The target was ATP synthase subunit delta from a Planctomycetota bacterium.

Target sequence: MAGDDTLPHVYAKALLDLTFEKGVAQEVLNELRAFKEVLAGFEEFRTFLHTPHIAQDVKKGVVERVFGGQVSDITLNFIRVVLDKRRQRELERIIEAYEAGYHERMDELVVRAISAVELQSSQRQRLVEVLKKKFRKEIYLEERVDPRLLGGLVLRVGDARIDGSLRTRLESIGARLADARFVSEEYYED

Starting minibinder: MDRRFREFLDFLFSRHGGRRDLREQIREFREKIAQLRQKFRTSKNPLARRLVPRLAELMEELLDAA

Predicted structure:
Amino acid sequence: MAGDDTLPHVYAKALLDLTFEKGVAQEVLNELRAFKEVLAGFEEFRTFLHTPHIAQDVKKGVVERVFGGQVSDITLNFIRVVLDKRRQRELERIIEAYEAGYHERMDELVVRAISAVELQSSQRQRLVEVLKKKFRKEIYLEERVDPRLLGGLVLRVGDARIDGSLRTRLESIGARLADARFVSEEYYED
Amino acid sequence: MDRRFREFLDFLFSRHGGRRDLREQIREFREKIAQLRQKFRTSKNPLARRLVPRLAELMEELLDAA
């Protein structure tokens, strides 16, 4: 992330530097992901935190009451700093920047996988092994199920699409594991 | 009741309807709490499964004190 100085990346870099120094980067990552999940699933709570007319001590009080004792002090203190600086509307983007920076520092390739049905454990292992071999990196697999997909897998690696030979191997794994159905959306070929 | 938590409760109530009587607002609020508990019971994130009940408990405590 060299040369990226947007506000979310500045906050995330500061937190990444601290958490890697203290050896707790993964713990804090897991805690921030949970926080993001709560915001995504409880819109009124998200709006409460984002609303500028509610006093910051009110927001901090609720966060401390709910999160205190459940997350590390580093995570709790970081959220309080974001609130103190009135940057709460950037919270989700800051968390996403931390996630990206974590995977970058760990030299992990994030691969997003969309399948028609949930992958079985053996399918997941084979997928990860194929990806590791192709890209020669550790793989962090983000899975999503979309029943509208007509079988196989849709994979995204960063901003790039998968080349045709890798896609064929991965679709073969998916086809053995899920029935193919025609999708009305455009089908990409390399 | 702590002023900060009263303000949180007031905010949550303002989101659920200015056209309805208080009894109906309370019922809808309790339904929201139940929906939140159920939605996160199956979360694959163990921490989210612990955090949402604490948030729901706070909401219930505030409602009972009001």
């Amino acid at each position: 992330m060299a040369g990226d100085d947007t506000l979310p990346h500045v906050y995330a870099k500061a937190l990444l530097d601290l958490t890697f120094e203290k050896g707790v980067a993964q713990e804090v990552l897991n805690e921030l992901r949970a926080f993001k999940e709560v915001l995504a699933g409880f819109e009124e709570f998200r709006t409460f935190l984002h609303t500028p007319h509610i006093a910051q001590d009110v927001k901090k009080g609720v966060v401390e009451r709910v999160f205190g004792g459940q997350v590390s002090d580093i995570t709790l203190n970081f959220i309080r700093v974001v609130l103190d600086k009135r940057r709460q509307r950037e919270l989700e983007r800051i968390i996403e920047a931390y996630e990206a920076g974590y995977h970058e520092r760990m030299d992990e390739l994030v691969v997003r996988a969309i399948s028609a049905v949930e992958l079985q454990s053996s399918q997941r292992q084979r997928l990860v092994e194929v990806l590791k071999k192709k890209f020669r990196k550790e793989i962090y697999l983000e899975e999503r199920v979309d029943p509208r997909l007509l079988g196989g897998l849709v994979l995204r690696v960063g901003d790039a699409r998968i080349d045709g030979s890798l896609r064929t191997r991965l679709e073969s794994i998916g086809a053995r594991l899920a029935d193919a159905r025609f999708v009305s959306e455009e089908y990409y070929e390399d | 009741m702590d002023r900060r938590f009263r303000e949180f409760l007031d905010f949550l109530f303002s989101r659920h309807g200015g056209r309805r009587d208080l009894r109906e607002q309370i019922r809808e609020f309790r339904e929201k709490i139940a929906q939140l508990r159920q939605k996160f019971r199956t979360s694959k994130n163990p921490l989210a499964r612990r955090l949402v009940p604490r948030l729901a408990e706070l909401m219930e405590e505030l409602l009972d004190a009001a």

All structures and binding outcomes described here came from computational prediction, and none was measured.

The first design made the replacement L51Y in the binder's third helix and was a much poorer predicted binder than the starting sequence, which served as the template. Leu51 had rested against the target's Phe67 and Gln70. Tyrosine kept those partners and also reached Ala34, Val38 and Val71, but the binder's neighboring residues paid a price: Leu47 left the target's Gln70, and Arg54 lost its packing against Val66 and its hydrogen bond to the Gly68 backbone. The larger, more polar ring probably did not fit without displacing the surrounding side chains, so Leu51 was kept.

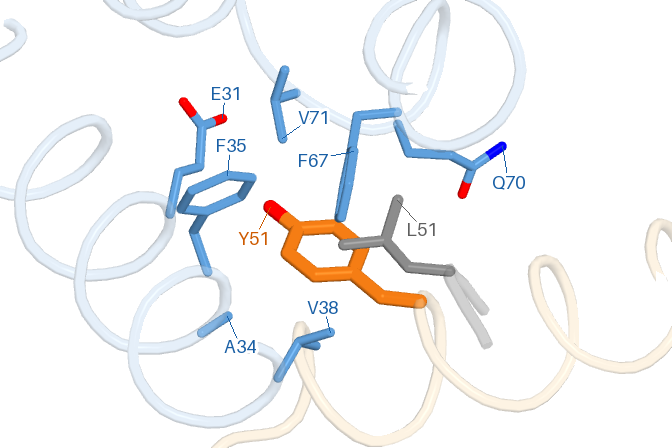
L51Y beside the target's Ala34, Val38, Phe67, Gln70 and Val71, with the old side chain in gray, the new one in orange and target residues in blue. These views use one predicted model apiece and draw its polar contacts as dashes; the text goes by what most predictions agree on, which may be fewer bonds.

With K32D, in the second helix, computed binding stayed about level with the template. Lys32 had formed a salt bridge with the target's Glu44, whereas the short, negatively charged aspartate made no lasting contact with the target. Since even a charge reversal was tolerated, that salt bridge seemed to contribute little, as is common for ion pairs exposed to water. The template was unchanged.

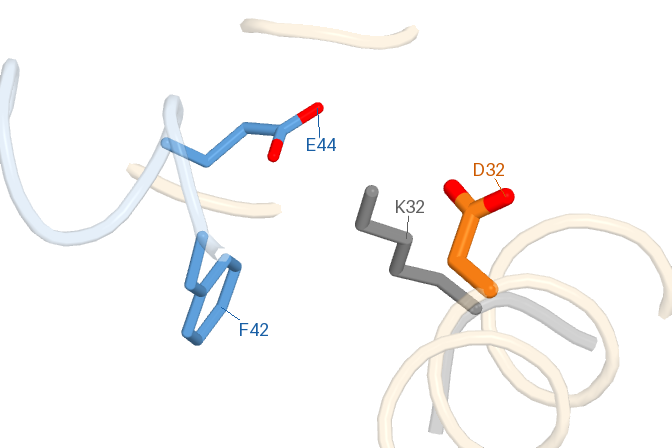
K32D with the target's Phe42 and Glu44.

Replacement A48L, in the third helix, scored below the template. Ala48 had only grazed the target's Ala34 and Glu37, and leucine pressed against both. At the same time, the binder's Ser43 lost its hydrogen bond to Glu37, its Asn45 moved off Ala34, and its Phe40 moved off Val38. The added bulk may have acted as a wedge, lifting the nearby loop and the end of the second helix away from the target. Alanine stayed at this position.

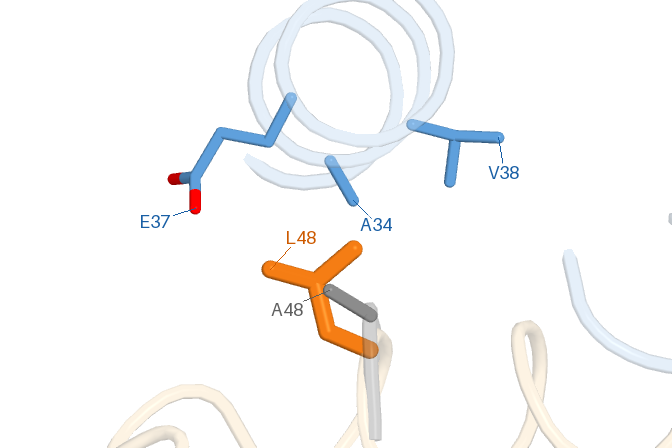
A48L with the target's Ala34, Glu37 and Val38.

The E7A design, altered in the first helix, was neither superior nor inferior by the score to any clear degree. Glu7 had lain against the target's Val58, and alanine did the same, with no other contacts changing. Valine offers nothing for a carboxylate to pair with, so the useful part of the glutamate was presumably the carbon nearest the backbone, which alanine also supplies. The replacement was not carried forward.

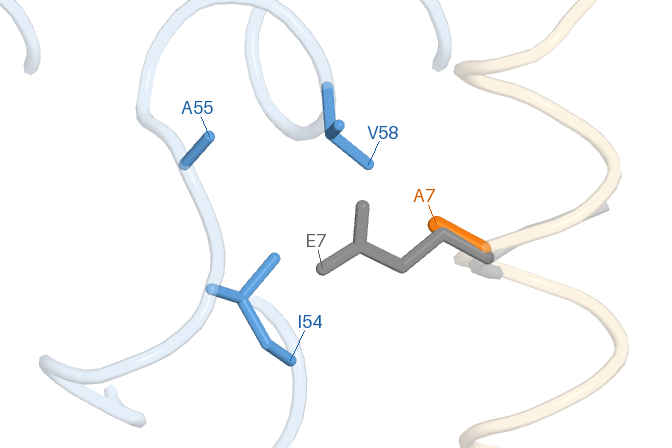
E7A with the target's Ile54, Ala55 and Val58.

At the same position, E7L was computed to be unfavorable. Leucine met the target's Val58 just as glutamate and alanine had, but one helical turn away the binder's Arg3 lost its salt bridge with the target's Asp57. A larger hydrophobic group therefore found no new partner here. Its branched shape may have nudged the start of the helix in a way that neither the flexible glutamate nor the small alanine did. Glu7 remained in the template.

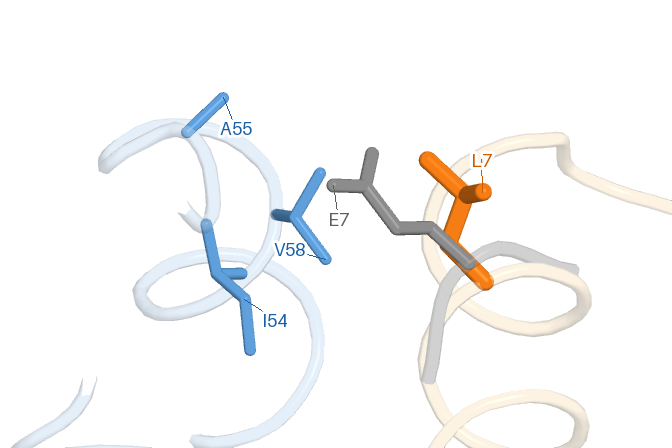
E7L with the target's Ile54, Ala55 and Val58.

Computed binding went down with F8L. In the binder's first helix, Phe8 had sat against a hydrophobic patch formed by the target's Phe45, Phe48 and Val62. Leucine still touched Phe48 and Val62 but no longer reached Phe45. Contacts also shifted along the helix: the binder's Arg3 and Arg4 both let go of Asp57 and its Arg15 came off Glu44, although its Phe11 picked up Thr51. The patch appeared to need the reach and flat face of an aromatic ring to seat the helix, and Phe8 was retained.

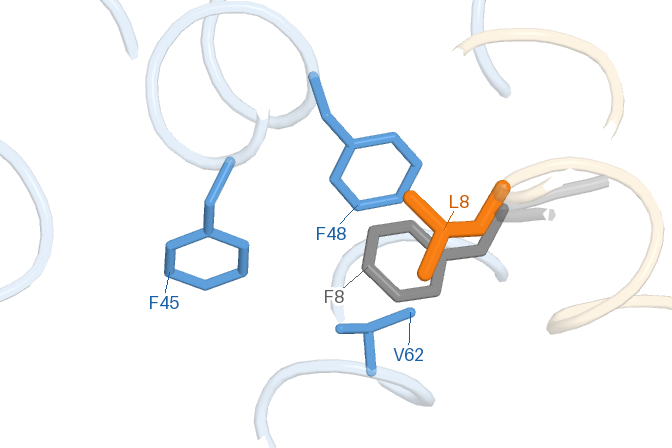
F8L with the target's Phe45, Phe48 and Val62.

The design carrying R50L, in the third helix, was inferior to the template by the score. Arg50 had made a hydrogen bond to the target's Gln70. Leucine lay against that glutamine but had no polar group with which to bond to it. The binder's Leu47 also lost touch with Gln70, while its Ala48 settled against Glu37. Nonpolar contact seemed an inadequate substitute for the hydrogen bond, and the replacement was dropped.

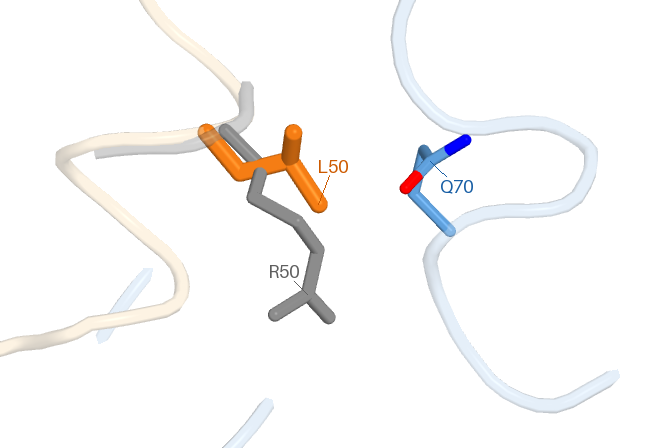
R50L with the target's Gln70.

R50M gave a poorer predicted binder than the template. Methionine is long and flexible like arginine but lacks its hydrogen bond donors, and it only brushed the target's Gln70. No other contacts changed, which made this a cleaner comparison than the leucine design. Both replacements removed the hydrogen bond and both fared worse, suggesting that arginine's polar, charged tip was what mattered. Arg50 was kept.

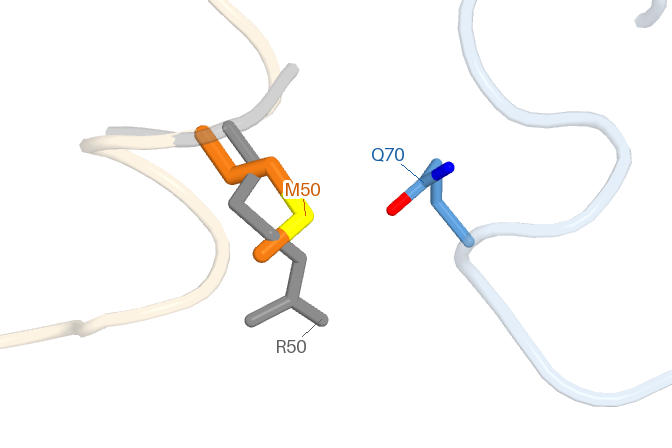
R50M with the target's Gln70.

In the first helix, F11N scored below the template. Phe11 had covered the target's Thr47, Phe48 and Ile54, while the small, polar asparagine left all of them and made only glancing contact with His53. The binder's pose adjusted, with its Phe8 reaching Ile54, its Phe5 coming away from Gly61 and Val62, and its Arg3 losing the salt bridge to Asp57. Phe11 thus appeared both to bury a largely nonpolar surface and to help hold the rest of the helix in position. It stayed in the template.

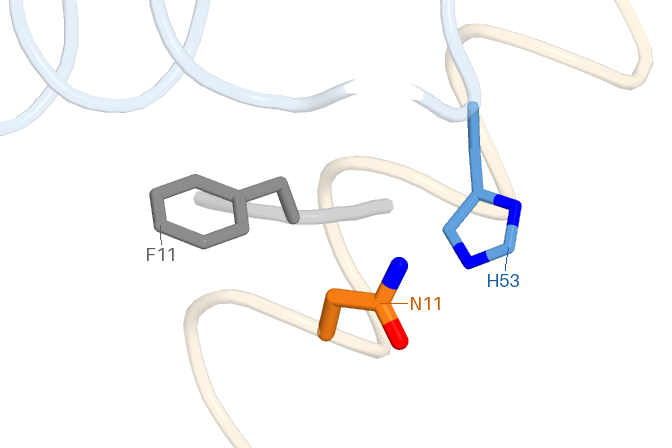
F11N with the target's His53, shown with the old binder overlaid on the new pose.

Replacing Leu36 in the second helix, as L36Q, was computed to be unfavorable. The leucine had leaned on the target's Phe42. Glutamine preserved that contact and added a hydrogen bond to the backbone of Gly41, but the binder's first helix shifted, so that Arg3 and Arg4 lost Asp57 and Phe5 lost Gly61. The local contacts did not by themselves explain the decline. One possibility was that the new bond failed to repay the cost of burying an amide beside an aromatic ring. Leu36 was retained.

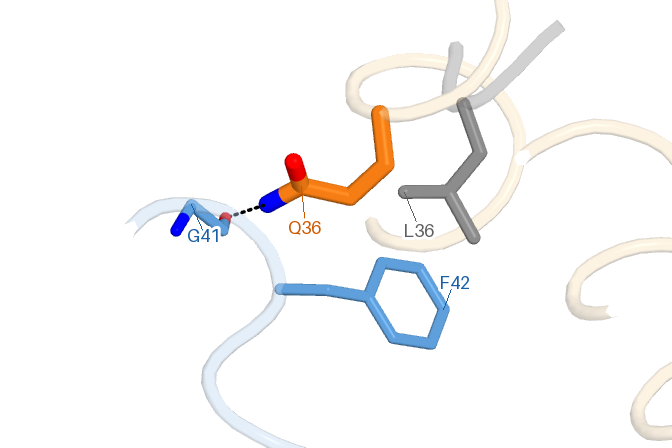
L36Q with the target's Gly41 and Phe42.

The F13L design, changed in the first helix, was a better predicted binder than the template. Neither phenylalanine nor leucine at this position made sustained contact with the target, and no contacts were gained or lost elsewhere, so the interface did not account for the result. Leucine favors helical structure and might have fitted more easily into the binder's own fold, though that was only a guess. This design became the template.

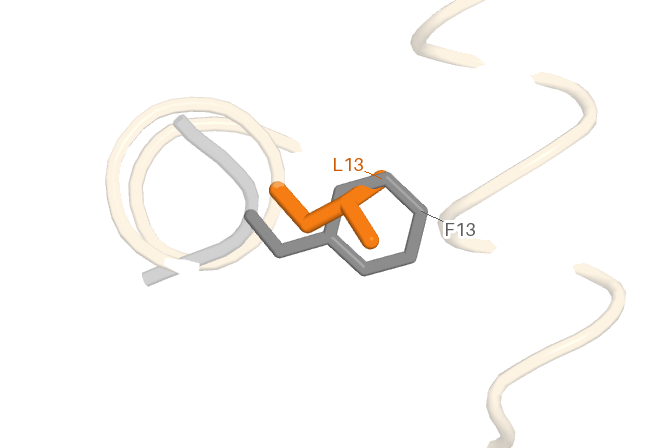
F13L, with no target residue near enough to be drawn.

With F5S added to the Leu13 template, computed binding went down sharply. Near the start of the first helix, Phe5 had lain across the target's Gly61, Val62 and Arg65. Because glycine has no side chain, it leaves a flat spot on a helix where a ring can approach closely, and the neighboring valine and the arginine's aliphatic stem extend that surface. Serine made no stable contact with any of it. The other contacts held, which pointed to the missing ring as the cause, and Phe5 was kept.

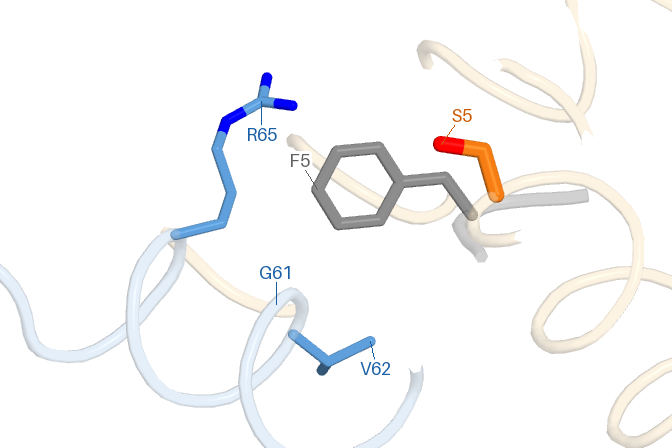
F5S with the target's Gly61, Val62 and Arg65.

L58Y, in the third helix, scored far below the template. Leu58 had rested on the target's Arg65, and tyrosine touched both Arg65 and Val66. Farther along the binder's helix, Leu47 came away from the target's Gln70. These modest changes did not fully explain so large a drop. As at position 51, however, a tyrosine gained contact locally while Leu47 lost it, suggesting that this face of the helix had little room for a larger residue. The template kept Leu58.

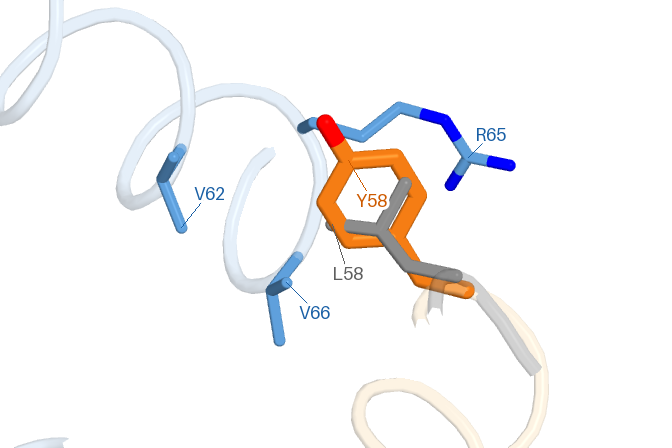
L58Y with the target's Val62, Arg65 and Val66.

Shortening an acidic side chain in the third helix with E61D left computed binding essentially unchanged. Glu61 had formed a salt bridge with the target's Arg65. Aspartate, with the same charge but one methylene less, scarcely reached the arginine. As with Lys32, the salt bridge appeared dispensable, although some looser electrostatic attraction may have survived. The replacement was not adopted.

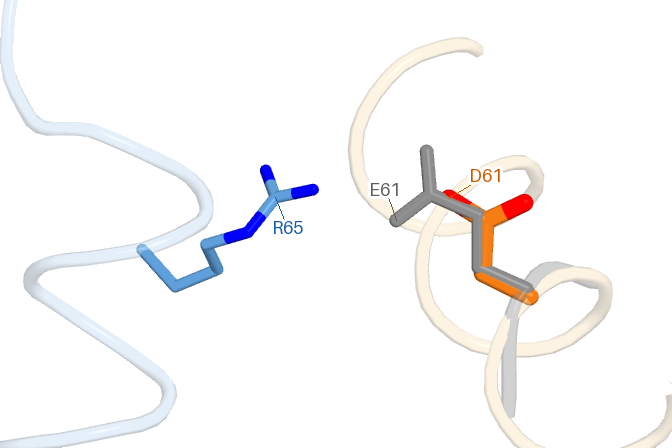
E61D with the target's Arg65.

Replacement H16M, in the loop after the first helix, was computed to be favorable. In the template, His16 made a hydrogen bond to the target's Glu44, and methionine packed against the same residue instead. A flexible, nonpolar side chain may have suited the carbon stem of the glutamate while leaving its carboxylate free to meet water or the binder's Lys32. Together with K32D, the result suggested that no single polar bond to Glu44 tested so far was essential. The design with both Leu13 and Met16 became the template.

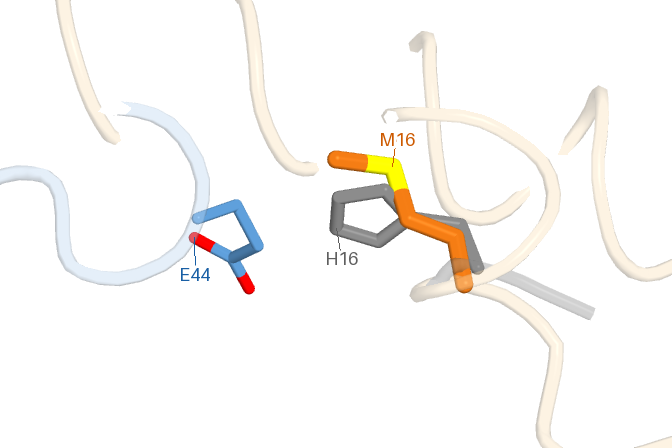
H16M with the target's Glu44.

F5S was then made on this template and was inferior by the score, plainly so, though by less than before. Phe5 had again covered the target's Gly61, Val62 and Arg65, whereas serine came only marginally into contact with Arg65. A loss in both backgrounds strengthened the inference that this surface called for a large hydrophobic side chain. Phe5 remained.

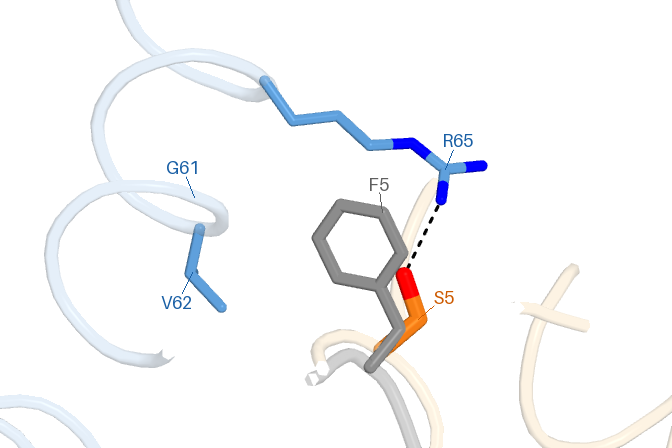
F5S in the Met16 background, with the target's Gly61, Val62 and Arg65.

The R4P design was a far poorer predicted binder than the template. Arg4, near the beginning of the first helix, had lain against the target's Asp57 and Val58, and proline kept only Val58. The binder's Phe5 also lost Gly61, its Met16 lost Glu44 and its Arg54 lost its packing on Val66, while its Asn45 and Ala48 made new contacts with Asn30 and Ala34, respectively. Proline is short, uncharged and restrictive to the backbone, and such widespread changes suggested that it had altered how the whole binder sat on the target. Arg4 was kept.

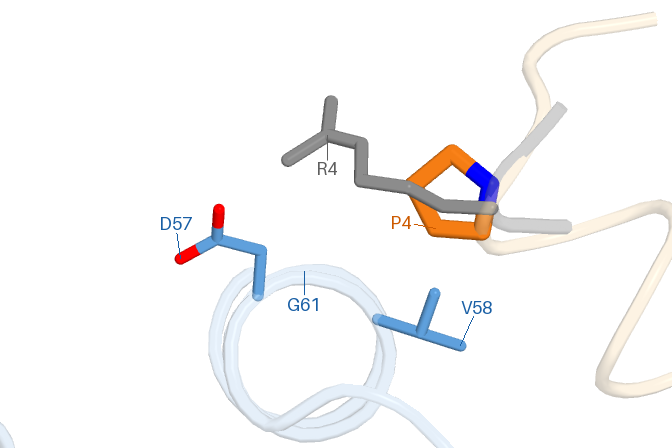
R4P with the target's Asp57, Val58 and Gly61.

The best design overall carried F13L and H16M. It was a much better predicted binder than the starting sequence, and its interface was modelled with confidence.

Final sequence: MDRRFREFLDFLLSRMGGRRDLREQIREFREKIAQLRQKFRTSKNPLARRLVPRLAELMEELLDAA

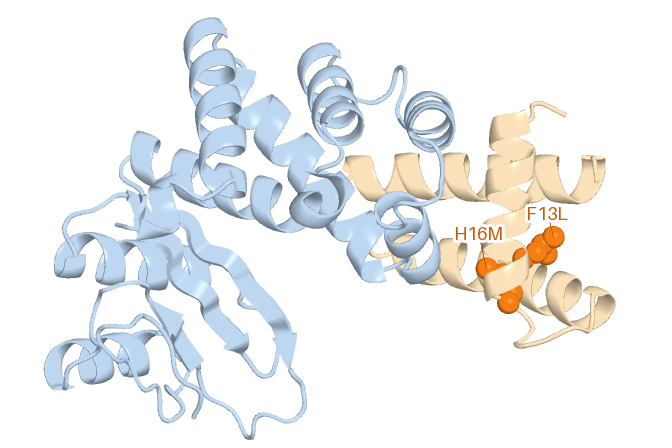
The final complex, with the target in pale blue, the binder in pale orange and the side chains that differ from the start as orange spheres.

Taken together, the predictions favored a binder that laid aromatic rings from its first helix over the target's hydrophobic surface: Phe5 on Gly61, Val62 and Arg65, Phe8 on Phe45, Phe48 and Val62, and Phe11 on Thr47, Phe48 and Ile54. Elsewhere they favored moderate or small nonpolar side chains, with Leu36 against the target's Phe42, Leu51 against Phe67 and Gln70, Leu58 against Arg65, and Ala48 near Ala34 and Glu37. Methionine was preferred to histidine at binder position 16, beside the target's Glu44, and leucine to phenylalanine at position 13, away from the interface. The binder's Phe40, Arg54 and Leu55 also lay in the interface but were never varied.

Among the binder's polar residues, the predictions favored Arg50 for its hydrogen bond to the target's Gln70 and Arg4 alongside Asp57, while the salt bridges from Lys32 and Glu61 could be given up individually at little computed cost. The changes to avoid were smaller side chains in place of the interface phenylalanines at 5, 8 and 11, tyrosine at 51 or 58, leucine at 7 or 48, glutamine at 36, nonpolar residues at 50 and proline at 4. Extra contact at one position was not enough to improve predicted binding when it came with the loss of established contacts elsewhere.